Scientist: A lone tryptophan sits in a loop at this site on Csm2, a CRISPR system Cms protein from bacteria, while most of the site is helical. The binder is a nanobody, and both chains are numbered sequentially, with no antibody numbering scheme.

The target sequence is MDKIEFWKDREKKIIDPELFSKKAENFALEIAKDNQQFKGVNKRTQLRKFFDEIVSLNMQAKTSPHGWENILPLVHMVTAKAAYAKGRKLISDNFLNFIKASVNQVEEPCDLDVFNSFFESFIGFYRLHGPNN

The starting nanobody is QVQLVESGGGLVRTGGSLRLSCAASGSVTSSNLMKWYRQAPGLQREWIATILNSEVKAYASSVEGRFTGSRENEETVYLYLNNLEPEDTAVYYCEVWKPWTVTSYWGQGTQVTVSS

Backbone model:
Amino acid sequence: MDKIEFWKDREKKIIDPELFSKKAENFALEIAKDNQQFKGVNKRTQLRKFFDEIVSLNMQAKTSPHGWENILPLVHMVTAKAAYAKGRKLISDNFLNFIKASVNQVEEPCDLDVFNSFFESFIGFYRLHGPNN
Amino acid sequence: QVQLVESGGGLVRTGGSLRLSCAASGSVTSSNLMKWYRQAPGLQREWIATILNSEVKAYASSVEGRFTGSRENEETVYLYLNNLEPEDTAVYYCEVWKPWTVTSYWGQGTQVTVSS
Repeated sequence: MDKIEFWKDREKKIIDPELFSKKAENFALEIAKDNQQFKGVNKRTQLRKFFDEIVSLNMQAKTSPHGWENILPLVHMVTAKAAYAKGRKLISDNFLNFIKASVNQVEEPCDLDVFNSFFESFIGFYRLHGPNN
Repeated sequence: QVQLVESGGGLVRTGGSLRLSCAASGSVTSSNLMKWYRQAPGLQREWIATILNSEVKAYASSVEGRFTGSRENEETVYLYLNNLEPEDTAVYYCEVWKPWTVTSYWGQGTQVTVSS
């Protein structure tokens, strides 16, 4: 499993040009393959719950009266939620590792922007390549 | 259901600069990607920039350092073309890519011509 890296050049805020295309699609195919091998994991509705949480946190980061310092711990809590879902056999190791690696890359609001956009691209491709449930 | 209009193209000398604009109408949101492409005569369309927001962008190696994208709002992006060379002569296209539906919308393009 390849780690998804957000930045080509973090200081200049330059992302990998294939991040939202080839890399998002390849990851969707990988996660779909996990569902094909173990039908109970990575259901569309389950992954959507994680996506919706990231969207909500990204929105709060942009409008929060408490600032980024209050949002960042909540982003890290998504890893714990993913670990819980893995323990309940609702997600695959590959998806858990994606959540862990992605959350670890979030230090500033712009990282959460990239995470949110990658996740949306992934979900778009997952609707194309993954299960119908 | 998205219409795109590019503008700002024209004739410039080598070393010159231009600003291209892309205005989208219809259902465009902040999570939709706005991208720039170009197509020189007889060649395939080449991706040159992706603009997520005012800070987060990607560029093709052929234009990195010379071209800069910016996004004014959900519906409007710019492409600043600096230090232009004759090989930058092309029709420049804007795309709105919707990740949720994996769909694209395209404009009609704006011509950029760089003379020596």

How do they meet?

Colleague: Every structure and outcome here is computed, not measured. The nanobody's CDR2 lies against that tryptophan, Trp7, and pairs backbones with the target's Lys13 and Ile15. CDR1 and CDR3 reach the helix carrying the target's Glu120. Each design is compared with the best so far, the reference.

Scientist: Take Ser31Thr with Tyr59Leu. In CDR1, Ser31 hydrogen-bonds to the target's Glu120, and in CDR2, Tyr59 rests against its Ile14. What happens?

Colleague: The modelled interface deteriorates sharply, and no reliable pose emerges. Threonine adds a branch and leucine removes an aromatic ring, but their effects cannot be separated here.

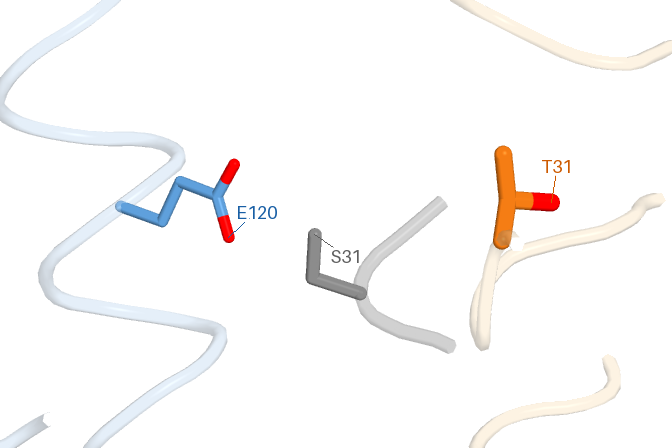
Ser31Thr near Glu120, overlaid on the earlier pose, with the old side chain gray, the new one orange and target residues blue. Dashes in these pictures mark polar contacts in a single prediction; a bond that most other predictions lack is treated as absent in the text.

Scientist: What about Trp97Ile? That CDR3 tryptophan lies against the target's Ser121 and Phe125.

Colleague: It is inferior by the score, and the nanobody's placement becomes uncertain. Isoleucine probably cannot cover the helix as the broad indole ring does.

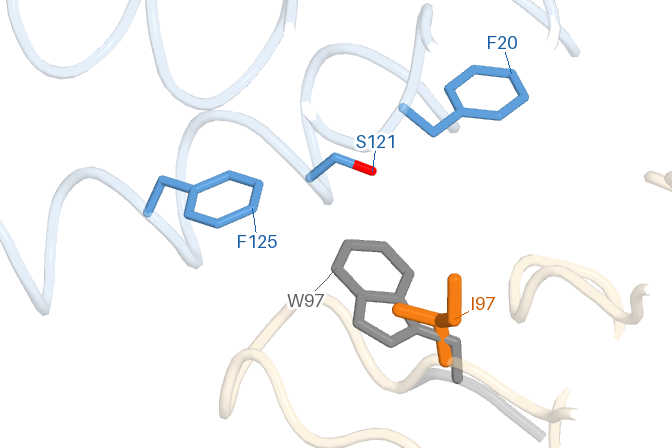
Trp97Ile with the target's Phe20, Ser121 and Phe125.

Scientist: Leu52, in CDR2, touches the target's Ser117. How does Leu52Asp fare?

Colleague: The modelled interface deteriorates badly, leaving no trustworthy pose. Aspartate gives up nonpolar surface and brings a negative charge near the target's Asp113, and either could hurt.

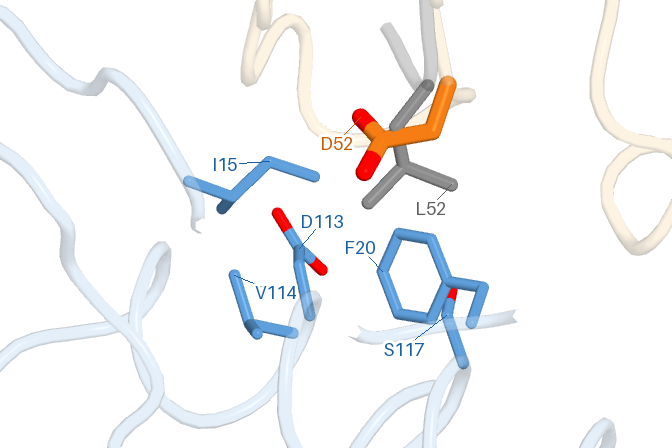
Leu52Asp, overlaid on the earlier pose, with the target's Ile15, Phe20, Asp113, Val114 and Ser117.

Scientist: And Leu52Gly, removing the side chain that meets the target's Ser117?

Colleague: That is also far inferior by the score, with no settled pose. Glycine has no charge, so the likely common cause is the loss of leucine's packing.

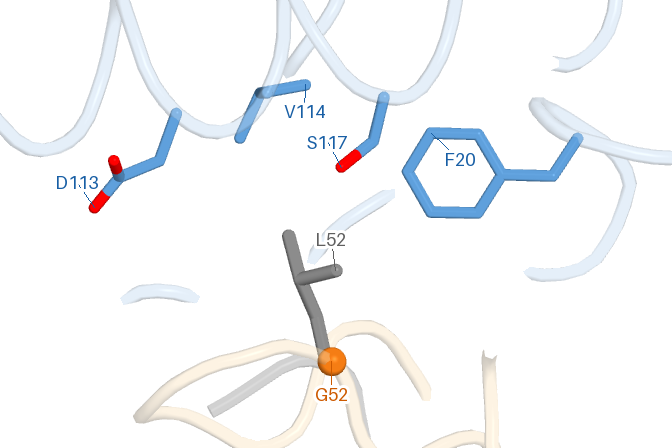
Leu52Gly, overlaid on the earlier pose, with the target's Phe20, Asp113, Val114 and Ser117.

Scientist: Next door, Asn53 hydrogen-bonds to the target's Asp113. What does Asn53Tyr do?

Colleague: The modelled interface deteriorates. There is no dependable pose to inspect, but the ring may be too bulky for a spot that accommodates a small polar group.

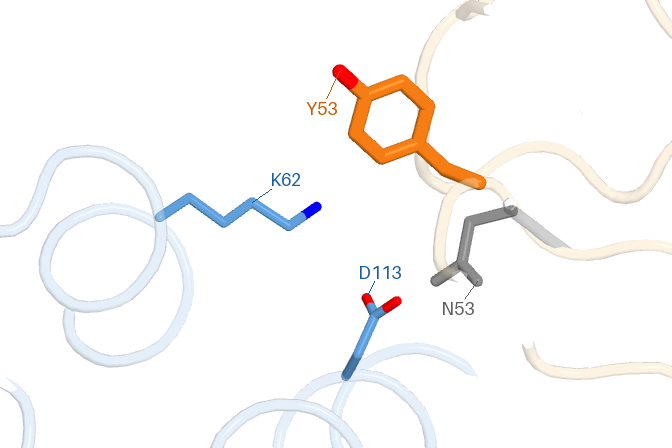
Asn53Tyr with the target's Lys62 and Asp113.

Scientist: Consider Ser31Arg with Trp100Phe. Ser31 has its hydrogen bond to the target's Glu120. Trp100, in CDR3, nestles against the target's Arg48, Phe51, Ile123 and Arg127, with a backbone hydrogen bond to that last arginine.

Colleague: The modelled interface improves, and this design becomes the reference. Arg31 lies along Glu120 and forms a salt bridge with it. Phe100 keeps the tryptophan's contacts and also touches Glu120. Charge pairing and a snugger ring are both plausible, so neither mutation gets sole credit.

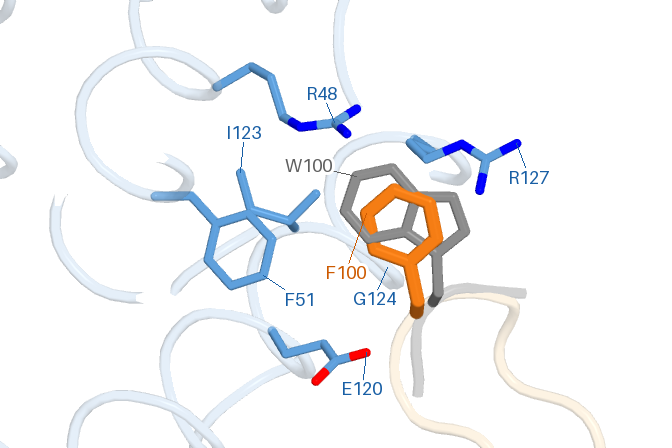
Trp100Phe with the target's Arg48, Phe51, Glu120, Ile123, Gly124 and Arg127.

Scientist: Val102, in CDR3, sits on the target's Gly124 and Phe125. How about Val102Thr?

Colleague: By the score, it is inferior to the reference. Threonine touches the same residues, but replaces a methyl with a hydroxyl, which probably suits this nonpolar patch less well.

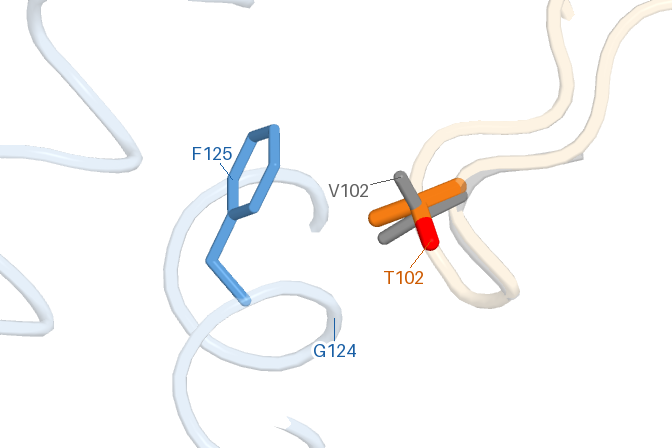
Val102Thr with the target's Gly124 and Phe125.

Scientist: What about Arg31Lys, at the salt bridge to the target's Glu120?

Colleague: The modelled interface deteriorates and the pose becomes doubtful. Positive charge alone seems insufficient. Arginine's longer reach and flat guanidinium group, with its several hydrogen-bond donors, may matter.

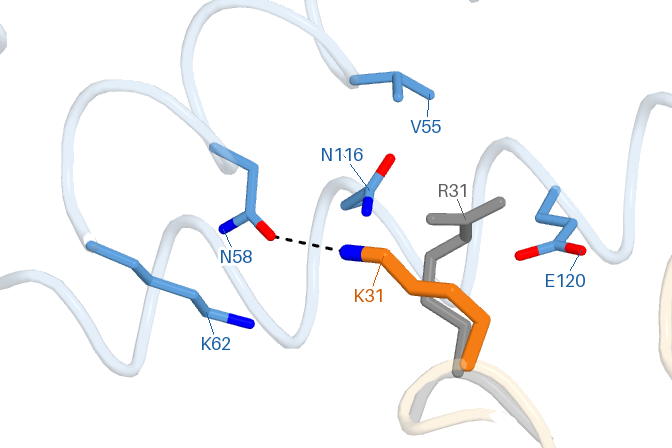
Arg31Lys with the target's Val55, Asn58, Lys62, Asn116 and Glu120.

Scientist: How does Tyr59Gly do, taking away the ring beside the target's Ile14?

Colleague: It is much inferior by the score and yields no convincing pose. The ring may be needed to cover Ile14 or to steady CDR2. That would fit the earlier design containing Tyr59Leu, though it also carried another mutation.

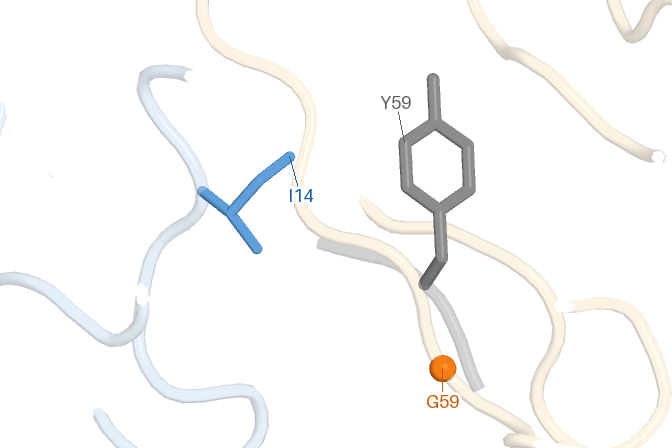
Tyr59Gly, overlaid on the earlier pose, with the target's Ile14.

Scientist: Suppose Arg31Lys is combined with Ala58Arg. Arg31 pairs with the target's Glu120, while Ala58, in CDR2, tucks against its Ile15 and Pro17.

Colleague: The modelled interface deteriorates severely, with no clear placement. The drop exceeds that for Arg31Lys alone, suggesting that Ala58Arg adds harm, perhaps by crowding a long, charged side chain against the target's loop.

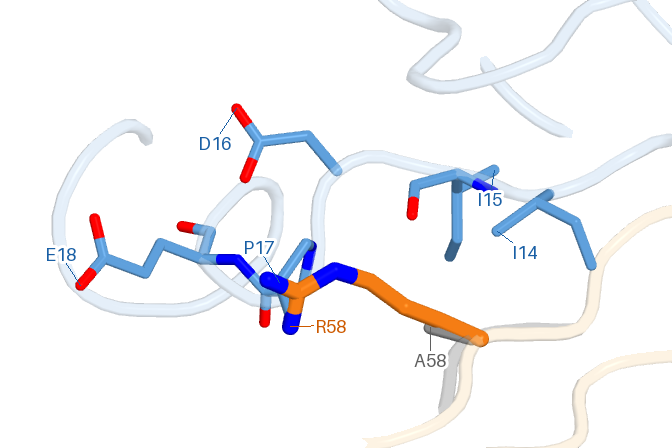
Ala58Arg, overlaid on the earlier pose, with the target's Ile14, Ile15, Asp16, Pro17 and Glu18.

Scientist: What does Val102Leu do, where valine meets the target's Gly124 and Phe125?

Colleague: This design is superior by the score and takes over as the reference. Leucine keeps both contacts and reaches the target's Leu128, although the nanobody's Trp97 loses its contact with Phe125. The longer nonpolar side chain probably fills the patch better.

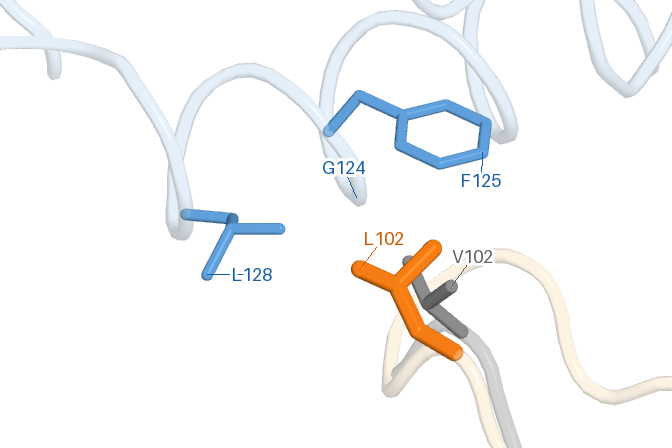
Val102Leu with the target's Gly124, Phe125 and Leu128.

Scientist: And Arg31Ile with Leu102Pro? Arg31 bridges to the target's Glu120, and Leu102 covers its Gly124, Phe125 and Leu128.

Colleague: The modelled interface deteriorates greatly, and no firm pose remains. Isoleucine cannot form the salt bridge, while proline shortens the side chain and constrains the backbone. Either or both could be responsible.

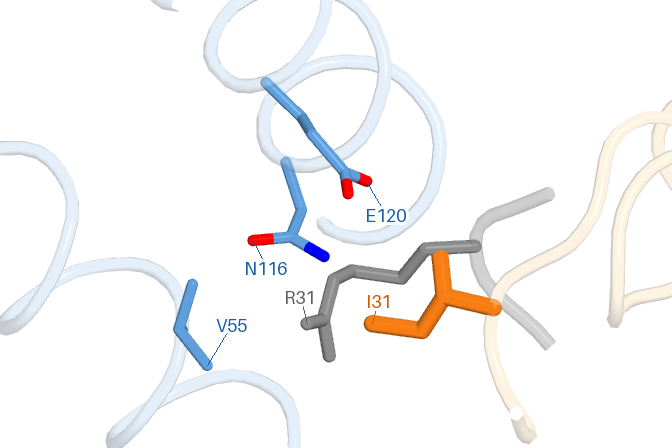
Arg31Ile with the target's Val55, Asn116 and Glu120.

Scientist: Pro99, in CDR3, presses against the target's Glu120 and Ser121. What comes of Pro99Gly?

Colleague: The modelled interface improves, making this the reference. Glycine only grazes those residues and the target's Gly124. Arg31, however, gains contacts with the target's Val55 and Asn116, plus a backbone hydrogen bond to Ser117. The nanobody's framework Glu64 loses its salt bridge with the target's Lys8. Removing the rigid ring may let the loops settle differently against the helix.

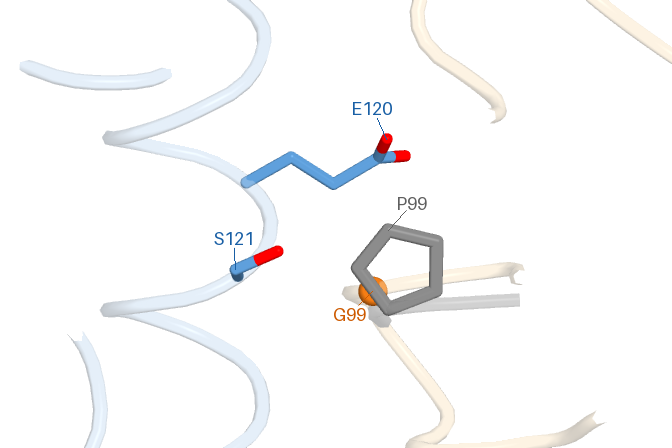
Pro99Gly with the target's Glu120 and Ser121.

Scientist: What about Asn53Ser, at the hydrogen bond to the target's Asp113?

Colleague: The modelled interface is essentially unchanged, and the reference keeps asparagine. Serine makes no consistent contact with the target, so that bond seems dispensable. The trouble with tyrosine here is therefore more likely its bulk.

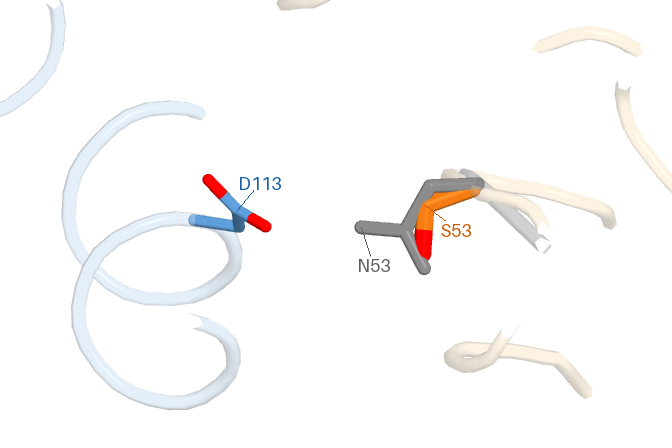
Asn53Ser with the target's Asp113.

Scientist: Asn32, in CDR1, only brushes the target's Glu120. How does Asn32Arg fare?

Colleague: It comes out inferior by the score. The arginine lands near the target's Lys62, where the like charges probably repel. Phe100 gains a backbone hydrogen bond to the target's Glu120, but Arg31 loses its own to Ser117.

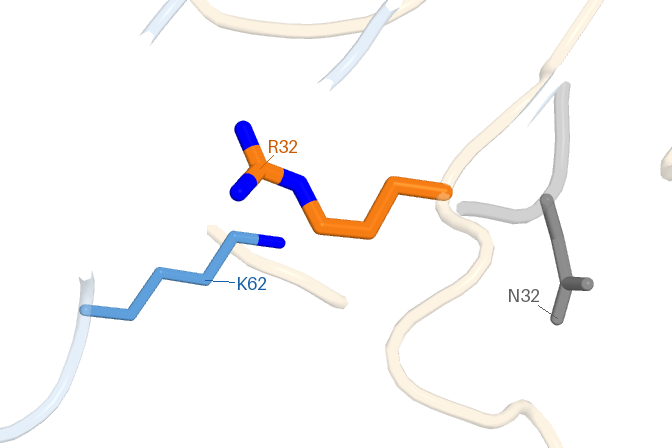
Asn32Arg with the target's Lys62, the old binder overlaid on the new pose.

Scientist: And Leu102Phe, where leucine lies across the target's Gly124, Phe125 and Leu128?

Colleague: The modelled interface deteriorates steeply, with no credible pose. Since leucine does better than valine, the patch seems to reward extra size only up to a point. A rigid ring may not fit.

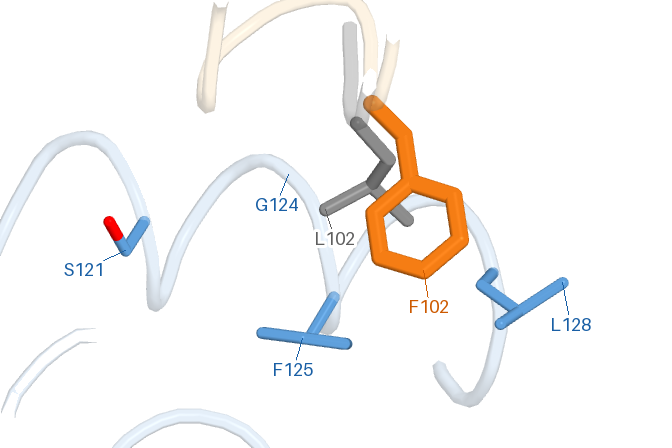
Leu102Phe with the target's Ser121, Gly124, Phe125 and Leu128.

Scientist: Which design is best overall?

Colleague: The one carrying Ser31Arg, Pro99Gly, Trp100Phe and Val102Leu. By the score it is far superior to the start, though its predicted interface is only moderately confident and real binding is unknown.

Its sequence is QVQLVESGGGLVRTGGSLRLSCAASGSVTSRNLMKWYRQAPGLQREWIATILNSEVKAYASSVEGRFTGSRENEETVYLYLNNLEPEDTAVYYCEVWKGFTLTSYWGQGTQVTVSS

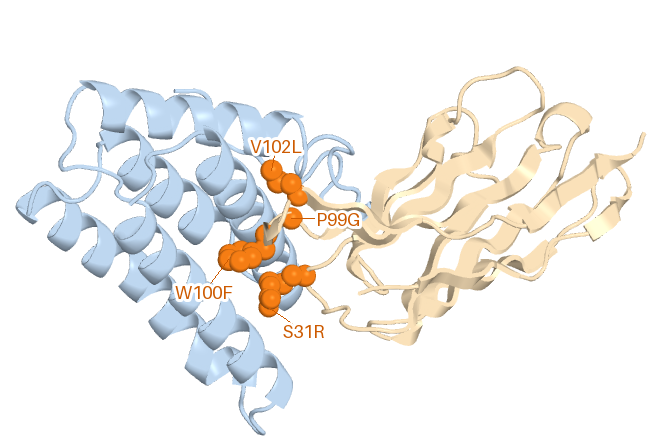
The whole final complex, with the target pale blue, the binder pale orange and side chains that differ from the start as orange spheres.

Scientist: So what does this target want from a binder?

Colleague: Along the helix bearing the target's Glu120, the predictions favor arginine at nanobody position 31 for the salt bridge, glycine at 99, and leucine at 102 for the Gly124, Phe125 and Leu128 patch. Phenylalanine at 100 sits among the target's Arg48, Phe51, Ile123 and Arg127, though its own benefit is not isolated. Tryptophan at 97 is worth keeping, and in the best design it hydrogen-bonds to the target's Ser121.

In CDR2, they favor leucine at 52 against the target's Asp113, Val114 and Ser117, tyrosine at 59 against its Ile14, and probably a small residue at 58. Either asparagine or serine serves at 53. They disfavor shrinking the side chains at 52, 59 and 97, lysine at 31, a bulky ring at 53, threonine or phenylalanine at 102, and a positive charge at 32 beside the target's Lys62.